# A nanobody against a Streptomyces UTRA domain

The starting design is a 124-residue nanobody modelled against a UTRA domain-containing protein from Streptomyces olivaceoviridis.

Target: MRTPLAPPPPPGGPPPPPPGGGAGGGGGRPPPPHDTVIRLERLRSDGDDPLVYSVASIVRDAIPGPVRHFDWSGSLSDMLAAHGHPPVSSAARLSAVELPEDVQRRYSLGGFGPWLLISETVITPAGRPVLYAEDYHRGDAFAFNVLRR

Starting binder: QVQLQESGGGLVQAGGSLRLSCAASGRTSSIKAMGWFRQAPGKEREFVAAVLWIRGSTYYADSVKGRFTISRDNAKNTVFLQMNSLKPEDTAVYYCAGNTNLINFGDAEFYDYWGKGTQVTVSS

Here is the predicted structure of the unmutated complex.
């Protein structure tokens, strides 16, 4: 029976930009109860050097048709907007975390130190969460600049 | 386009071994993961093993762990499945599958490319 799978990363391209700002973090609101979701995993790399590990849960009925018919190479929010699910708001949280141990083992991602986790829940005009994303950025490969005046 | 071609199937006695090969051709630079699935008569297709192309990470179904080994040769765009200690319940058509987008090893629905399959029959 269908289970959520990781979204494919773009072929050899740069990591996707972080989702928009907000609150919630890795503990952000999960998909609504009773909804079937697609759970997508992507790994963006530069050659053999991993950069971003992404997990996204998308409400199944927001994706009409077979999963392979959709372009998973770019922004999931833009793809959802193009298919009738424009985001009204999102809440994102930035955290310093360790990558989960099972993910480290499964994909040989140990030894890279802490990761910057960006967690985001995307909500449509109807007030329904349609996407929950966790994007783990290597802490030694990314920095976010904030200008304060 | 990616084309996948399996070879190495056949008839073997229980306790024996076989080595399956899957050669990829076409636009192989887009491959992120490759794996093996199998389907016995009257049963659903099930995951067997997979390897992540970029880092060489491997993952196995519990039913084959310790007996089967997946490996790859990037220079030849070929993935191998070494099957040891074969049992009659390993009898199935074995399919090679490739994924240009996913690194998740489990769900057949998200694999983009499939070979035609090779029959493995394990006799008692």
């Amino acid at each position: 029976m269908r289970t959520p799978l990781a979204p494919p990363p773009p072929p050899g391209g740069p990591p996707p930009p972080p989702p928009g700002g907000g609150a919630g973090g890795g503990g952000g609101r999960p998909p609504p109860p009773h909804d079937t979701v697609i759970r997508l995993e992507r790994l963006r790399s530069d050659g053999d050097d991993p950069l971003v590990y992404s997990v996204a849960s998308i409400v199944r009925d927001a994706i009409p048709g077979p999963v392979r018919h959709f372009d998973w190479s770019g922004s999931l929010s833009d793809m959802l907007a193009a298919h009738g699910h424009p985001p009204v708001s999102s809440a994102a949280r930035l955290s310093a975390v360790e990558l989960p141990e099972d993910v480290q083992r499964r994909y040989s991602l140990g030894g890279f130190g802490p990761w910057l986790l960006i967690s985001e829940t995307v909500i449509t005009p109807a007030g329904r969460p349609v996407l929950y994303a966790e994007d783990y950025h290597r802490g030694d490969a990314f920095a976010f600049n904030v200008l304060r005046r | 386009q990616v084309q996948l071609q399996e070879s190495g199937g056949g008839l073997v006695q229980a306790g024996g071994s076989l080595r399956l090969s899957c050669a990829a051709s076409g636009r192989t630079s887009s491959i992120k993961a490759m794996g093996w699935f199998r389907q016995a008569p009257g049963k659903e297709r099930e995951f067997v093993a997979a390897v992540l192309w970029i880092r060489g990470s491997t993952y196995y179904a519990d039913s084959v762990k310790g007996r089967f080994t997946i490996s790859r040769d990037n220079a030849k765009n070929t993935v191998f499945l070494q099957m040891n200690s074969l049992k009659p319940e390993d009898t199935a058509v074995y399919y090679c599958a490739g994924n240009t987008n996913l690194i998740n090893f489990g769900d057949a629905e998200f694999y983009d490319y499939w070979g035609k399959g090779t029959q493995v029959t394990v006799s008692s």

Numbering runs sequentially along each chain, not by an antibody scheme. The binder's CDR3 loop supplies much of the interface: Ile103 lies against the target strand around Glu41, Phe105 meets target Arg106 and Tyr107, and Phe110 covers a hydrophobic patch including target Ile38, Leu40 and Val67. CDR2 reaches target Asp48, Pro50 and Tyr107. All structures and binding changes here are computed, not measured.

## CDR3 and the target strand

Binder Asn104 rests against target Glu41. True or false: the Asn104Asp design binds less tightly than the start.

Prediction: True, far less tightly. No reliable pose emerges. The site may need a neutral amide, and an acid could repel target Glu41. The start remains the working design.

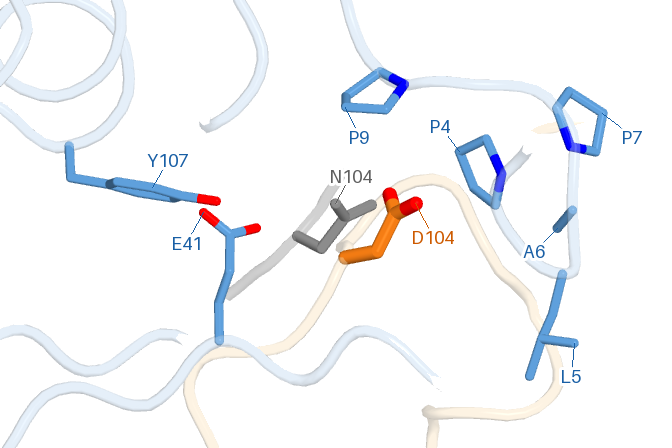
Asn104Asp, with the old side chain gray, the new one orange, and target residues including Glu41 and Tyr107 blue. The close-ups each come from a single predicted structure, whose polar contacts are dashed; a bond that most other predictions lack is treated as absent in the text.

Binder Leu102 grazes target Glu41, Asn104 rests on it, and Ile103 contacts target Glu41, Arg42, Leu43, Tyr53 and Tyr107. Would Leu102Phe + Ile103Tyr + Asn104Lys be preferred over the working design?

Prediction: No, the working design binds far better. The variant has no dependable placement, perhaps because three larger side chains crowd the strand.

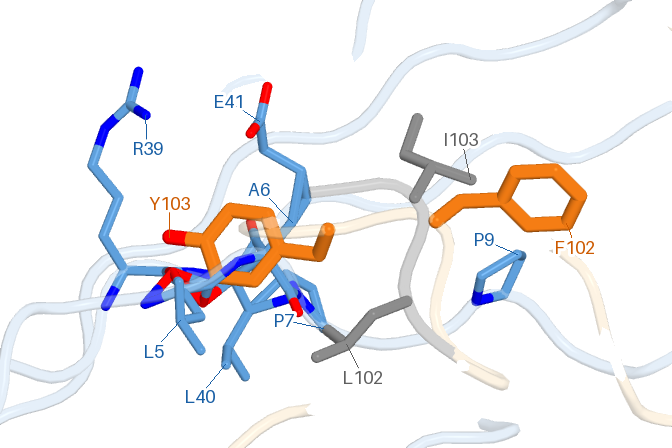
Leu102Phe + Ile103Tyr laid onto the earlier pose, near target Arg39, Leu40 and Glu41.

Binder Asp112 just brushes target Arg68. Say we introduce Asp112Asn: gain, loss, or no real change in binding?

Prediction: Gain, and this becomes the working design. The binder shifts, and Asn112 settles against target Arg68. Charge does not explain this, since an acid beside an arginine is removed; closer packing may.

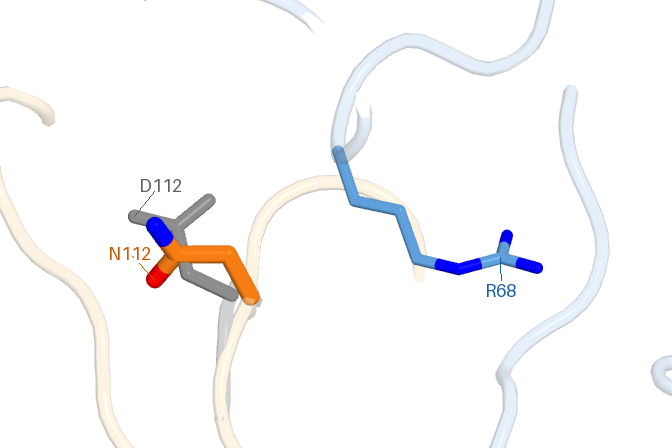
Asp112Asn beside target Arg68, with the old binder laid onto the new pose.

Binder Asn101 now touches target Ser73, and Leu102 covers target Leu40, Arg42 and Trp72. Ile103 keeps its partners, its backbone hydrogen-bonded to target Glu41 and Tyr107. Briefly: Asn101His + Leu102Gly + Ile103Leu and binding?

Prediction: A large improvement, and all three substitutions carry forward. In a shifted pose, His101 takes over the patch Leu102 covered, Gly102 makes no lasting contact, and Leu103 keeps isoleucine's packing partners. Binder Arg55 gains hydrogen bonds to the backbone of target Asp48 and Tyr107. Glycine may let the loop rearrange, but no single substitution can be credited.

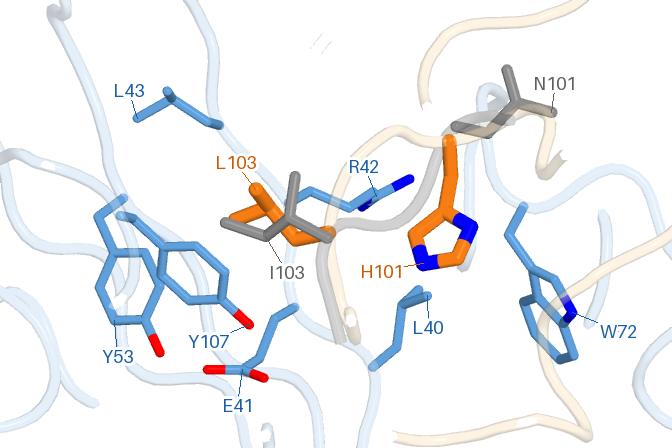
Asn101His + Ile103Leu among target Leu40, Arg42, Tyr53, Trp72 and Tyr107.

Binder Leu103 sits by target Leu43 and Tyr53, Gly106 has no stable partner, and Asn112 hydrogen-bonds to the backbone of target Arg68. Does Leu103Ile + Gly106Asp + Asn112Asp compromise recognition?

Prediction: Yes, severely, leaving no convincing pose. One possible cause is that aspartate cannot donate a side-chain hydrogen bond as Asn112 can.

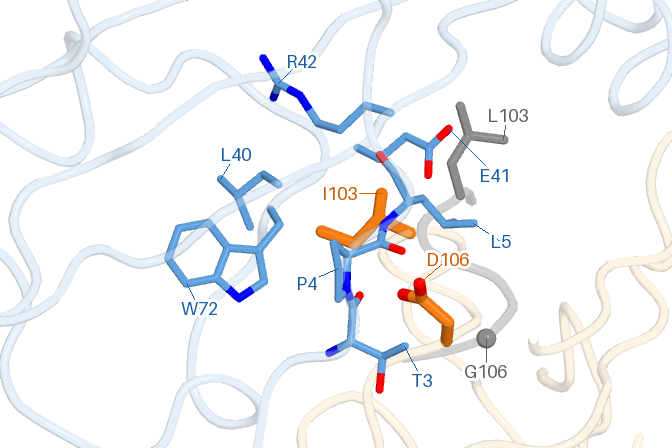
Leu103Ile + Gly106Asp with target Leu40, Glu41, Arg42 and Trp72.

## CDR2 and the middle of CDR3

Binder Ser57 skims target Tyr107 and Ser108, Tyr59 leans on target Arg106, and Asn104 hydrogen-bonds to the backbone of target Arg39 and Glu41. True or false: Ser57Leu + Tyr59Glu + Asn104Lys binds less tightly than the working design.

Prediction: True, by a wide margin. The pose moves and Leu57 meets target Tyr107, but Glu59 loses contact. Lys104 keeps only the bond to target Arg39 and brings a positive charge near that arginine, which is probably unfavorable.

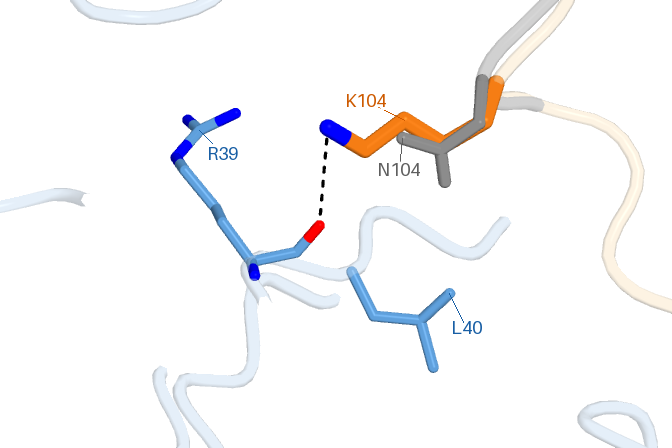
Asn104Lys near target Arg39 and Leu40, with the old binder laid onto the new pose.

Binder His101 covers target Leu40, Arg42 and Trp72, Leu103 fills the site by target Tyr53, and Gly106 is free. Would His101Tyr + Leu103Tyr + Gly106Lys be preferred for engaging the target?

Prediction: No, the working design binds much better. No trustworthy pose appears. The tyrosines may be too bulky, and lysine could repel target Arg106.

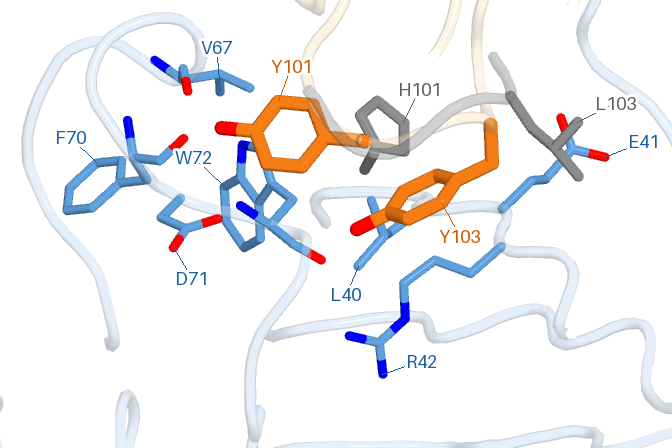
His101Tyr + Leu103Tyr laid onto the earlier pose, near target Leu40, Arg42 and Trp72.

Binder Gly56 and Gly106 lack steady contacts, while Ser57 lightly touches target Tyr107 and Ser108. Say we introduce Gly56Ser + Ser57Thr + Gly106Glu: gain, loss, or no real change?

Prediction: Gain, and all three join the working design. Glu106 forms a salt bridge with target Arg106, and a shift brings binder Ile54 onto target Leu43, Asp48 and Pro50. Ser56 and Thr57 have no steady partners, so the charge pair is a plausible cause, though it is not tested alone.

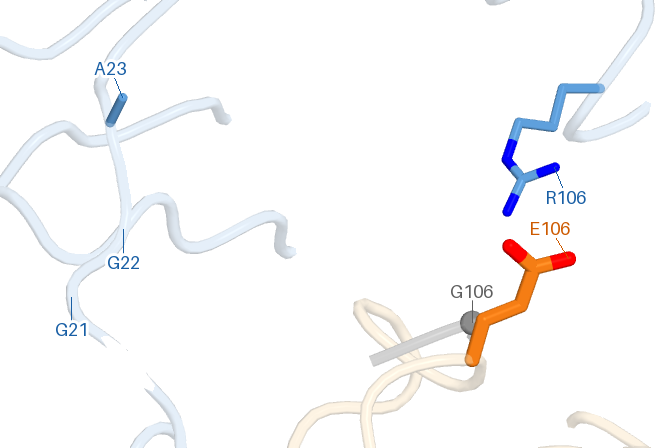
Gly106Glu with target Arg106, Gly21, Gly22 and Ala23.

## The flanks of CDR3

Binder Thr100 grazes target Asp71, Trp72 and Ser73, His101 holds its patch by target Arg42, and Tyr113 makes no regular contact. Briefly: Thr100Gly + His101Lys + Tyr113Met and binding?

Prediction: Greatly impaired, with no reliable placement. Lysine may be repelled by target Arg42, and another glycine could loosen the loop.

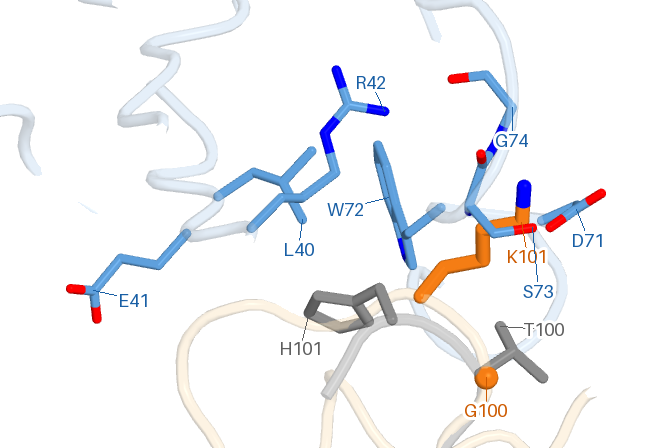
Thr100Gly + His101Lys laid onto the earlier pose, near target Arg42, Asp71, Trp72 and Ser73.

Binder Glu109 touches target Val67 and pairs backbones with target Arg68. Phe110 covers target Ile38, Leu40, Val67 and Trp72, and Asn112 bonds to the backbone of target Arg68 and Phe70. Does Glu109Thr + Phe110Asp + Asn112Tyr compromise recognition?

Prediction: Yes, heavily. No settled pose is found. Putting a charge on a hydrophobic patch is probably costly, as is losing the Asn112 amide.

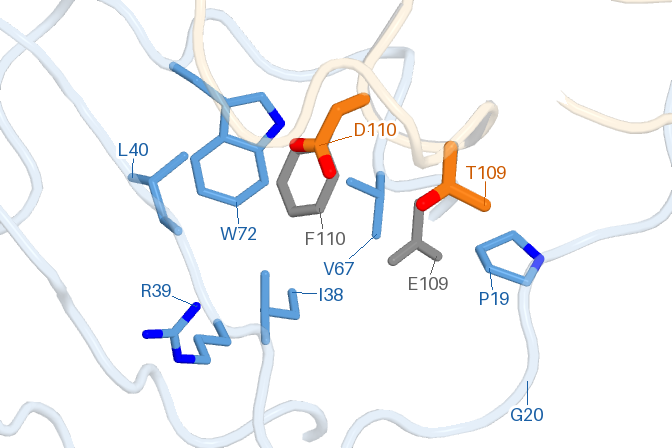
Glu109Thr + Phe110Asp laid onto the earlier pose, near target Ile38, Leu40, Val67 and Trp72.

Binder Ile54 contacts target Leu43, Ser45, Asp48 and Pro50, Phe110 occupies its hydrophobic patch, and Tyr113 has no steady partner. True or false: Ile54Lys + Phe110Tyr + Tyr113Ser binds less tightly than the working design.

Prediction: True, much less tightly. In the altered pose, Lys54 only brushes target Gly47 and Asp48. Tyr110 hydrogen-bonds to the backbone of target Arg39 but leaves target Ile38 and Trp72, while Ser113 stays unengaged. Lost hydrophobic packing in both loops likely outweighs the new contacts.

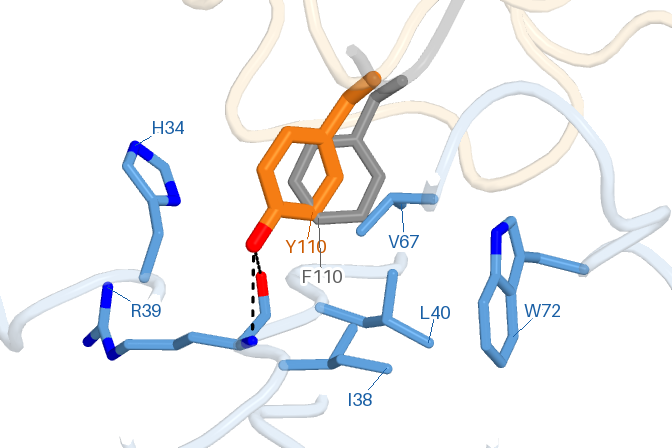
Phe110Tyr among target His34, Ile38, Arg39, Leu40, Val67 and Trp72.

## Around target Tyr107, Pro50 and Trp72

Binder Phe105 lies against target Tyr107. Would Phe105Tyr be preferred over the working design?

Prediction: No, the working design binds better. Tyr105 keeps that contact and hydrogen-bonds to target Arg106, but the binder moves, and its Ile54 and Arg55 both leave target Pro50. The hydroxyl seems to gain a bond at CDR2's expense.

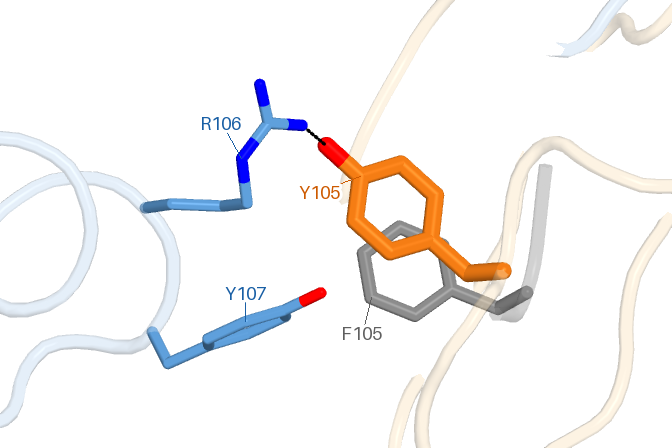
Phe105Tyr beside target Arg106 and Tyr107.

Binder Ile54 sits by target Leu43 and Pro50, Glu109 by target Val67 and Arg68, and Phe110 on the patch around target Leu40. Say we introduce Ile54Tyr + Glu109Leu + Phe110Asp: gain, loss, or no real change?

Prediction: A large loss, without a credible pose. Asp110 is again a suspect, though it never appears alone.

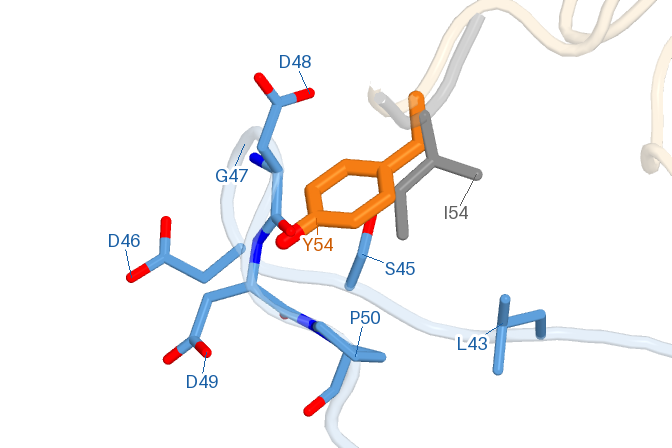
Ile54Tyr laid onto the earlier pose, near target Leu43, Ser45, Asp48 and Pro50.

Binder Ala33 and Thr57 make no lasting contact, while Leu103 touches target Glu41, Arg42, Leu43, Tyr53 and Tyr107. Briefly: Ala33Ile + Thr57Ser + Leu103Ile and binding?

Prediction: Strongly impaired. Ile103 keeps those partners and adds a backbone hydrogen bond with target Glu41, Ser57 bonds to target Ser108, and Ile33 stays unengaged. These contacts do not explain the loss, though the accompanying shift pulls binder Arg55 off target Asp48.

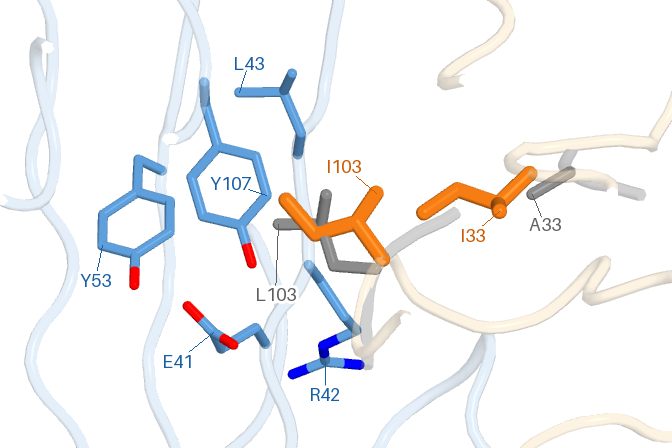
Ala33Ile + Leu103Ile with target Glu41, Arg42, Leu43, Tyr53 and Tyr107.

Binder His101 nestles against target Leu40, Arg42 and Trp72. Does His101Tyr compromise recognition?

Prediction: Yes, severely. Tyr101 leaves the strand and lies on target Asp71, Trp72 and Ser73. The larger ring apparently fits histidine's site poorly, and a new salt bridge between binder Glu109 and target Arg68 does not compensate.

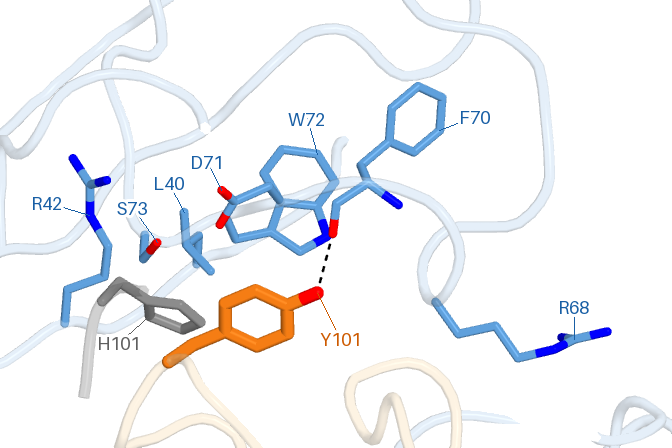
His101Tyr with target Leu40, Arg42, Asp71, Trp72 and Ser73.

## The whole interface

The best design carries Gly56Ser + Ser57Thr + Asn101His + Leu102Gly + Ile103Leu + Gly106Glu + Asp112Asn. It has a confidently modelled interface and is predicted to bind far better than the start.

Final binder: QVQLQESGGGLVQAGGSLRLSCAASGRTSSIKAMGWFRQAPGKEREFVAAVLWIRSTTYYADSVKGRFTISRDNAKNTVFLQMNSLKPEDTAVYYCAGNTHGLNFEDAEFYNYWGKGTQVTVSS

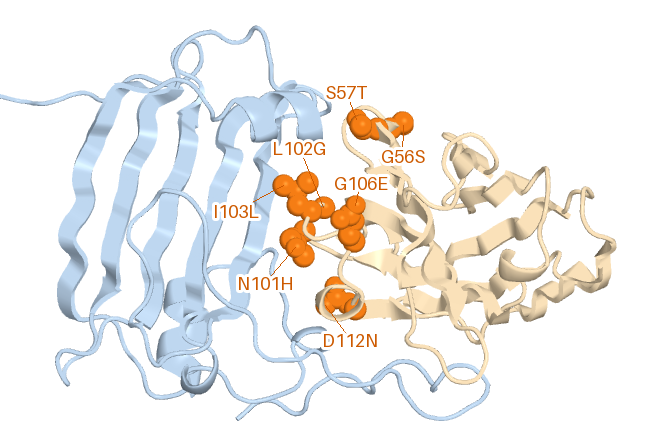
The final complex, with the target pale blue, the binder pale orange, and side chains that differ from the start as orange spheres.

The predictions favor a CDR3 fitted closely to the target strand from Ile38 to Leu43. That means histidine at binder position 101, followed by glycine and leucine, with phenylalanine at 105 against target Tyr107 and at 110 on the hydrophobic patch. They favor neutral amides at 104 and 112 that hydrogen-bond to target backbone, and glutamate at 106 facing target Arg106. In CDR2, hydrophobic Ile54 and hydrogen-bonding Arg55 hold the region around target Asp48 and Pro50, while Tyr59 rests on target Arg106.

Single substitutions argue against aspartate at binder positions 104 and 112 and tyrosine at 101 and 105. Combined ones suggest, less firmly, avoiding lysine at 54, 101 or 104, tyrosine or isoleucine at 103, and aspartate at 110. An added hydrogen bond or salt bridge is not expected to help when it displaces the packing of either loop.